# Substitutions in a nanobody designed against a Pontibacter DUF429 protein

Target, a DUF429 domain-containing protein from Pontibacter: MDDTHMGIDFGAKLAGTTAVAMVRDGALRLWQSEKGKDADSWLLYLIAELQPKVIFLDAPLSLPKVYAREAFTTASDFFYRQADREVQAMSPMFIGGLTARAIKLRTQLAAQGIAVLETYPSQANRLLFPHLQGYKKSLAALPTYAGALQGLLSCPLPIPPANWHQVDAILAWNSSYRHLHHQAILYGDPKEGVVIV

Starting nanobody (VHH): QVQLQESGGGSVQAGGSLTLSCAASGYPFSFLNIGWFRQAPGKENEGVAAITGKDGITTYADSVKGRFTISRDNAKDTVYLRMNSLKPEDTAIYYCASGIDDEEDDDPEEYWGQGTQVTVSS

Predicted complex (target, then binder):
Amino acid sequence: MDDTHMGIDFGAKLAGTTAVAMVRDGALRLWQSEKGKDADSWLLYLIAELQPKVIFLDAPLSLPKVYAREAFTTASDFFYRQADREVQAMSPMFIGGLTARAIKLRTQLAAQGIAVLETYPSQANRLLFPHLQGYKKSLAALPTYAGALQGLLSCPLPIPPANWHQVDAILAWNSSYRHLHHQAILYGDPKEGVVIV
Amino acid sequence: QVQLQESGGGSVQAGGSLTLSCAASGYPFSFLNIGWFRQAPGKENEGVAAITGKDGITTYADSVKGRFTISRDNAKDTVYLRMNSLKPEDTAIYYCASGIDDEEDDDPEEYWGQGTQVTVSS
Repeated sequence: MDDTHMGIDFGAKLAGTTAVAMVRDGALRLWQSEKGKDADSWLLYLIAELQPKVIFLDAPLSLPKVYAREAFTTASDFFYRQADREVQAMSPMFIGGLTARAIKLRTQLAAQGIAVLETYPSQANRLLFPHLQGYKKSLAALPTYAGALQGLLSCPLPIPPANWHQVDAILAWNSSYRHLHHQAILYGDPKEGVVIV
Repeated sequence: QVQLQESGGGSVQAGGSLTLSCAASGYPFSFLNIGWFRQAPGKENEGVAAITGKDGITTYADSVKGRFTISRDNAKDTVYLRMNSLKPEDTAIYYCASGIDDEEDDDPEEYWGQGTQVTVSS
């Protein structure tokens, strides 16, 4: 059952920073996009090959509720969702191109019966590894994180993450595992969009 | 590296006007989505106006619509906030902030200026 969900660190389209984690043959496997190539097309191809039922995506999947057509008479923040403030995330509006691509991806995959939910690896790191330092600060901390992940994960990780994008994909996968096992924490307002960790 | 520098703050009587500037450097300007924020003493920081880098699309808080205008000058790498019909409740430190929206660069950081004081006396 742990081979039906996927974690994605969703990067800029051409940066080569989109990373994927999913269990295959009883072990957590990692994939990453190539710099200069369209990560969205690559990701759709990979998803078609791996056939996940649930994806946890590290990207905004909604906008602040002030942009909803419903009458939210108390909504005034057009930069941040409640979820963004709770997990200290960047405004979806500052990265509007990435936000639009993520929402488009979710819409396309929903038509195929694949659920896409929002997660935030930085919050997962704060919850799981409050005692570790160096997260996304330098590669020198990466071996410490690789060891910590191997001790935490419910499955083997035979190839350690090569960079922080792969760490974030693993953390996204772990949040999907926690969700499916009723261990996840929800952040934000359900009417605006939630981040699940 | 994005660096943002605000200027143009000062004191003005109610009903007056000021124009704030936000000069950007350290990244190609067309990839920067820039917003103005303000924080009054003892209050939460609130968004005032925003302008996108790609298409120049503008957004305003309801409290400033019709009084404030955001614009960008791509030749000077500068965003302006023209503030007309100022009220005492517009008194705040005004900040510009930006994120990079570039298909070739994955930088998830928000960049903030130092702030400029606007004081509106009755």

The target site comprised an aromatic, largely hydrophobic patch (F78, F79, Y80, M90, M93, F94), a helix beginning at G96 and G97, and the stretch from D9 to T17. Numbering is sequential along each chain, not by an antibody scheme. All structures and effects were computed, and none was measured experimentally. Each mutant was built from and compared with the incumbent, the best design so far; substituted positions are always the nanobody's.

## 1. D101V, D106S and E110S

In CDR3, D101 hydrogen-bonded to the target's G96 and G97 backbone, D106 to its T17, and E110 to its Y80 and S91. The mutant was a far poorer predicted binder, with no reliable pose. Removing these carboxylates probably cost polar anchors, though their contributions could not be separated.

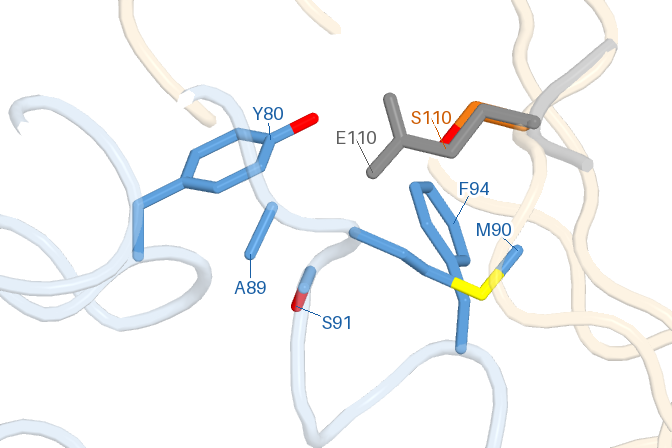
E110S on the starting pose near target Y80, M90, S91 and F94, with the old side chain gray, the new orange and target residues blue. These views use one predicted model apiece and draw its polar contacts as dashes; the text counts only contacts that most of the models share.

## 2. D101N and D102G

Besides its hydrogen bonds, D101 packed against target I95, while D102 only grazed target A12. The pair was predicted to impair binding severely, and its placement was uncertain. Neutral asparagine may suit the helix's exposed backbone amides less than aspartate, or glycine may have loosened the loop.

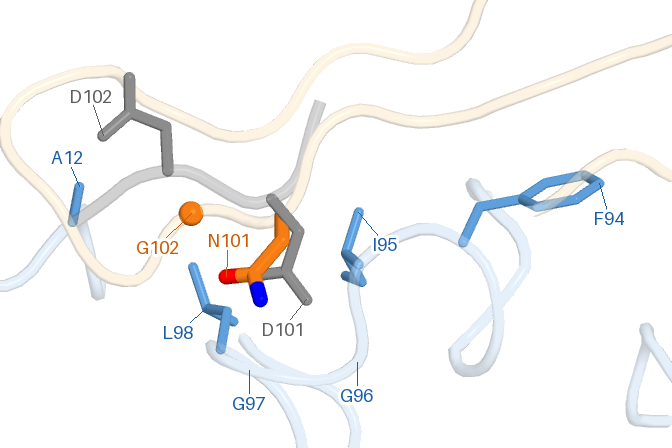
D101N and D102G near target A12 and I95 to G97.

## 3. P108K

P108 in CDR3 made marginal contact with target M90. Lysine was predicted to improve binding, and this mutant became the incumbent. K108 hydrogen-bonded to the target's F10 backbone, although nanobody E103 lost its salt bridge to target K13. A long cation plausibly suited this area, near the target's acidic D9 and D58.

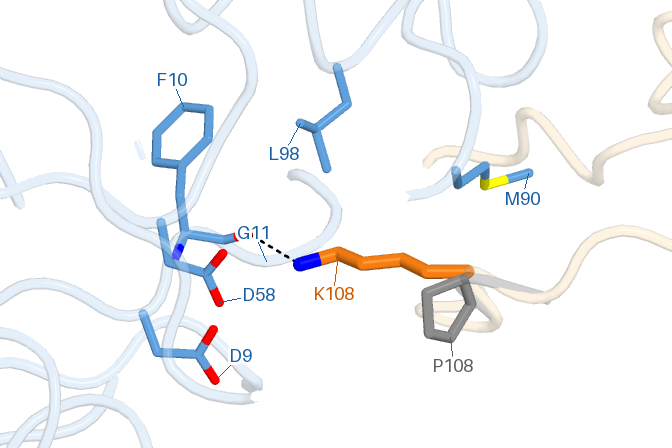
P108K with target D9, F10, D58 and M90.

## 4. E103D and D105T

E103 paired backbone to backbone with target K13 and L14, and D105 brushed target A12 and A15. Predicted binding was essentially unchanged, so the incumbent stayed. Both positions kept their contacts, while nanobody D106 lost those with target A12. Main-chain pairing probably depended little on side-chain length.

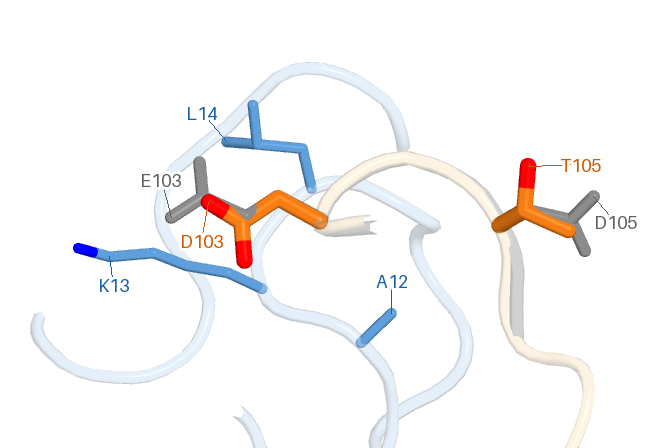
E103D and D105T beside target A12, K13 and L14.

## 5. N33I and I100P

N33 in CDR1 packed against target F94 and hydrogen-bonded to its backbone; I100 lightly touched target F94 and I95. The mutant underperformed badly in silico and had no dependable pose. Proline may have distorted CDR3, or branched isoleucine may have fitted poorly at 33.

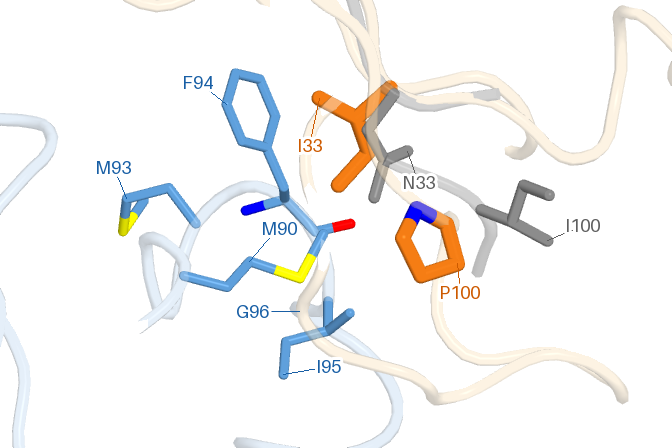
N33I and I100P on the incumbent's pose, near target M93, F94 and I95.

## 6. S98D

S98 lay at the edge of target F94. Aspartate was expected to hurt greatly, and no convincing complex emerged. Such a slight contact did not explain the loss, but burying a charge near the aromatic ring may have been costly.

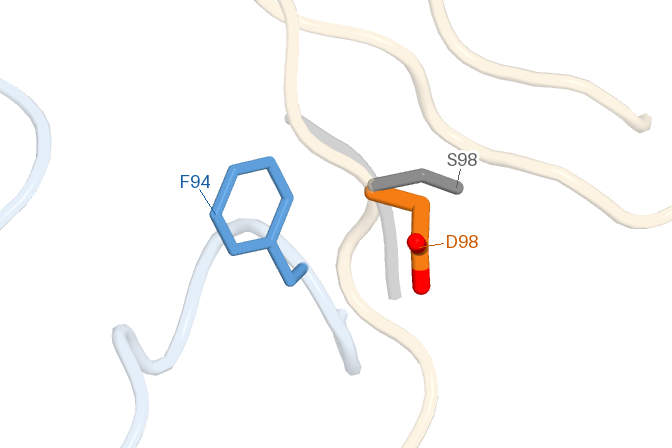
S98D on the incumbent's pose, beside target F94.

## 7. N33M and I34V

N33 engaged target F94, whereas I34 had no persistent target contact. The mutant was a better predicted binder and replaced the incumbent. M33 gave up the hydrogen bond but packed against target F79, M93 and F94, and V34 stayed clear of the target. Nanobody F37 gained target Y80, while A61 lost target F78. Broader hydrophobic packing could explain the gain, but neither substitution was isolated.

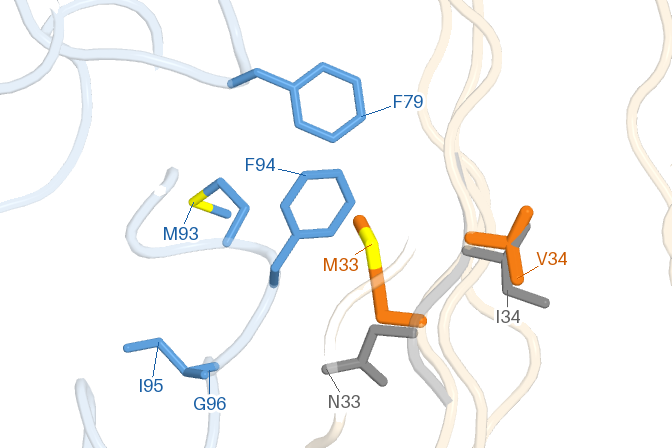
N33M and I34V with target F79, M93 and F94.

## 8. M33N and E104D

M33 lay against the target's hydrophobic patch, and E104 against target L14. This combination was predicted to impair binding sharply. N33 recovered its earlier contacts, D104 still touched target L14, and nanobody A61 regained target F78. Lost methionine packing or the shorter acid could have contributed, but the contacts gave no clear explanation.

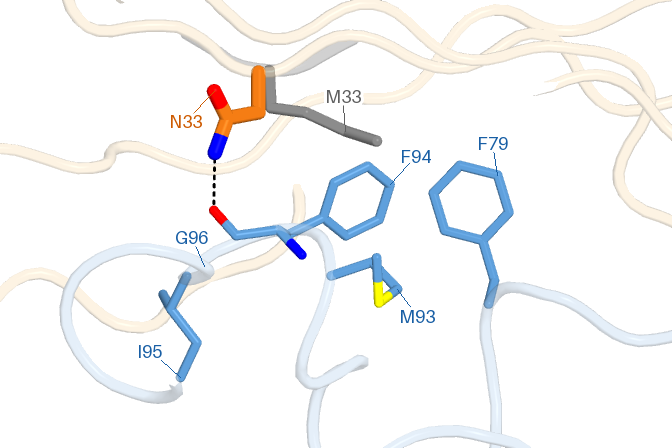
M33N with target F79, M93 and F94.

## 9. T59N, G99E and E103D

T59 in CDR2 rested on target F78, G99 grazed target F94, and E103 paired with the target's K13 and L14 backbone. A far poorer predicted binder resulted, without a trustworthy pose. Because mutant 4 tolerated E103D, suspicion fell on the other substitutions, particularly the bulk and charge of E99 near target F94.

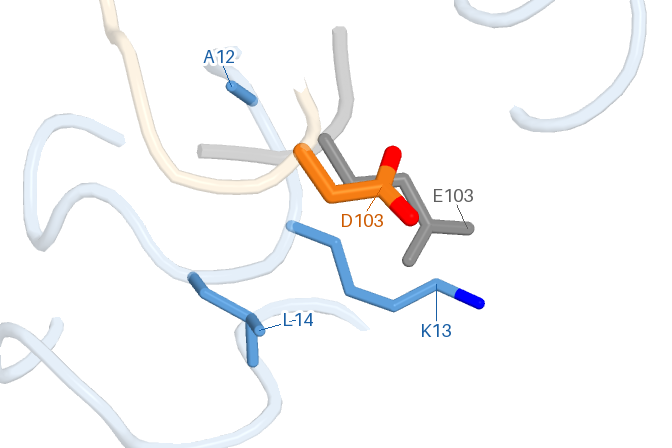
E103D beside target A12, K13 and L14.

## 10. E110M

E110 packed against target Y80, M90 and F94 and hydrogen-bonded to Y80 and the S91 backbone. Methionine alone was expected to hurt substantially, leaving the pose unresolved. It offered similar length but no carboxylate, suggesting that packing could not replace the hydrogen bonds, consistent with mutant 1.

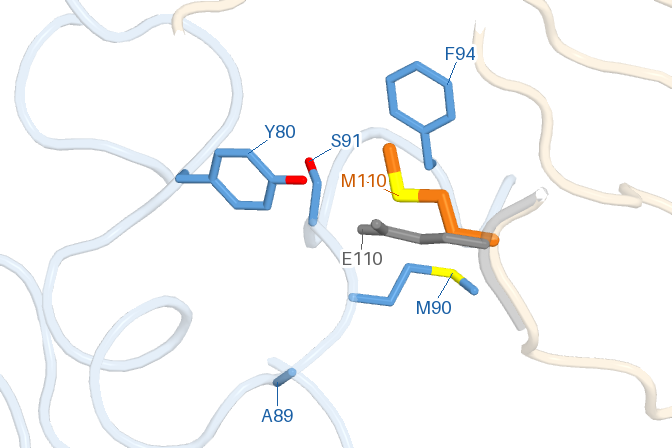
E110M with target Y80, M90, S91 and F94.

## 11. T59I and D101L

T59 contacted target F78, and D101 bound the start of the target helix. In silico, the mutant underperformed by a wide margin. I59 additionally reached target Y67, while L101 packed against target I95 and G96 without hydrogen bonds. Losing those bonds probably outweighed the added packing.

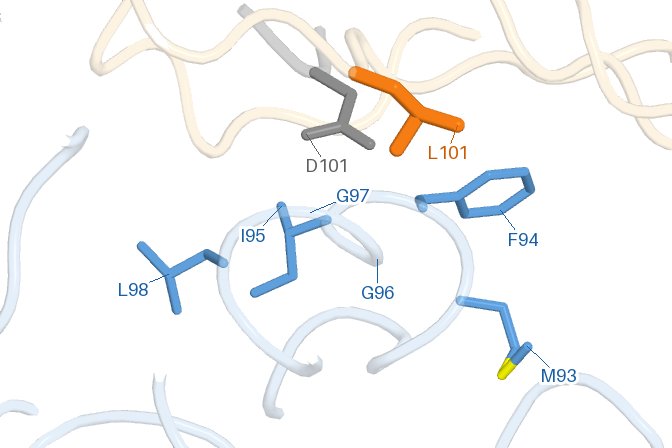
D101L with target I95, G96 and G97.

## 12. A50L

A50 in CDR2 packed against target F79. Leucine left predicted binding about level and was not retained. L50 also reached target M93 and F94, and nanobody T59 and A61 gained target Y67 and F78, respectively. The larger side chain may have been redundant, since M33 already covered the same residues.

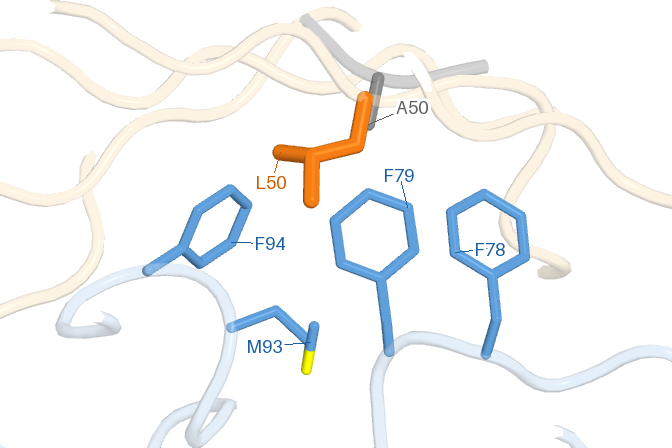
A50L with target F78, F79, M93 and F94.

## 13. M33N, A50L and D105Y

M33 and A50 shared target F79, and D105 skimmed target A12 and A15. This mutant outperformed the incumbent in silico and succeeded it. N33 again hydrogen-bonded to the target's F94 backbone, L50 packed against target F79 and F94, and Y105 remained peripheral. Nanobody D106 lost a hydrogen bond to target A12.

Leucine may have supplied the packing while asparagine restored a polar contact, though a tyrosine contribution could not be excluded. The result also made E104D the likelier liability in mutant 8.

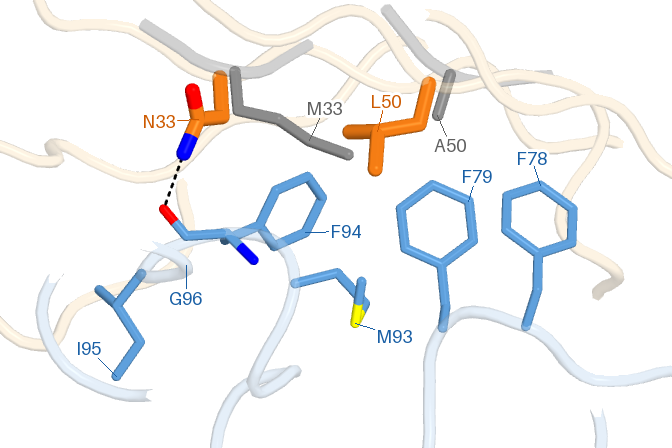
M33N and A50L with target F79, M93 and F94.

## 14. D107I

D107 had only a glancing contact with target I95. Isoleucine was predicted to be roughly neutral, and the incumbent stood. I107 made no lasting contact; nanobody E104 gained a backbone hydrogen bond to target K35, and E103 lost its pairing with target K13. Position 107 appeared to contribute little directly.

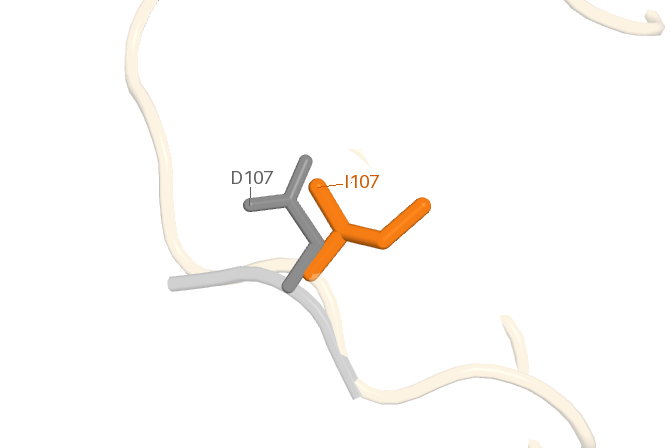
D107I, with no target residue close enough to be drawn.

## 15. L50Y and D101N

L50 sat against target F79 and F94, and D101 bonded to the target's G96 and G97 backbone. The substitutions were predicted to impair binding heavily. Y50 added packing and a backbone hydrogen bond at target M93, and nanobody K108 formed a salt bridge with target D58. However, N101 held only target G97, and N33 lost its packing on target F94. Weaker helix recognition was a likely cause, although crowding by tyrosine remained possible.

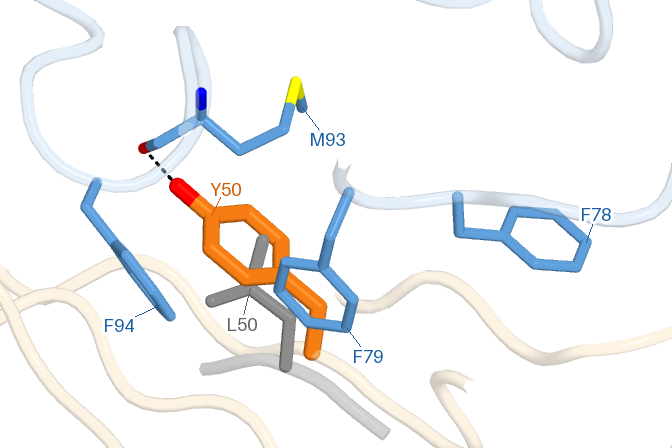
L50Y with target F78, F79, M93 and F94.

## 16. G35W, D101M and E103L

G35 lay just within reach of target F79 and F94, D101 met the target helix, and E103 ran along target K13 and L14. The mutant underperformed severely in silico, with no credible pose. Tryptophan may have overfilled the interface, and methionine could not reproduce aspartate's hydrogen bonds.

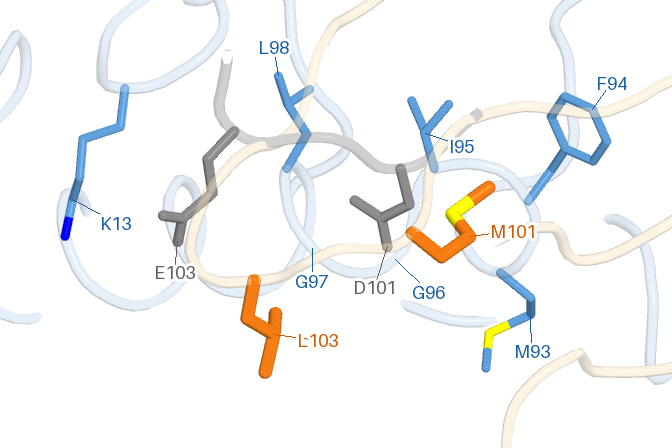
D101M and E103L near target K13 and I95 to G97.

## Best design and the target's preferences

Mutant 13 was the best overall, carrying I34V, A50L, D105Y and P108K: QVQLQESGGGSVQAGGSLTLSCAASGYPFSFLNVGWFRQAPGKENEGVALITGKDGITTYADSVKGRFTISRDNAKDTVYLRMNSLKPEDTAIYYCASGIDDEEYDDKEEYWGQGTQVTVSS

It was a far better predicted binder than the starting design and had a confidently modelled interface, in which K108 also formed a salt bridge with target D9.

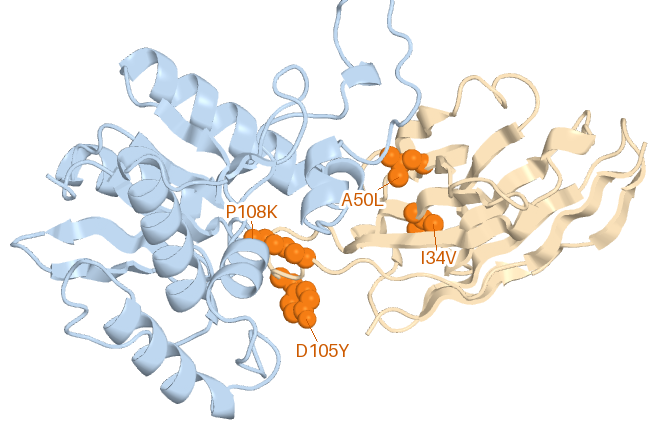
The final complex, with the target pale blue, the nanobody pale orange and side chains differing from the start as orange spheres.

The predictions favored covering target F78, F79, Y80 and F94 with nanobody F37, L50, T59, A61 and A97. Position 33 accepted methionine with A50 or asparagine with L50. Around this patch, they favored glutamate at 110 for target Y80 and S91, lysine at 108 for target D9 and F10, and aspartate at 101 for the target helix. Every mutant lacking D101 fared far worse, although each carried other substitutions. The best design also kept E103, E104 and D106 along target G11 to T17, while 105 and 107 appeared permissive.

The predictions disfavored trading the carboxylates at 101 and 110 for hydrophobic packing, and placing aspartate at 98. Less certainly, they argued against bulk at 35 or 99, proline at 100 and a shorter acid at 104.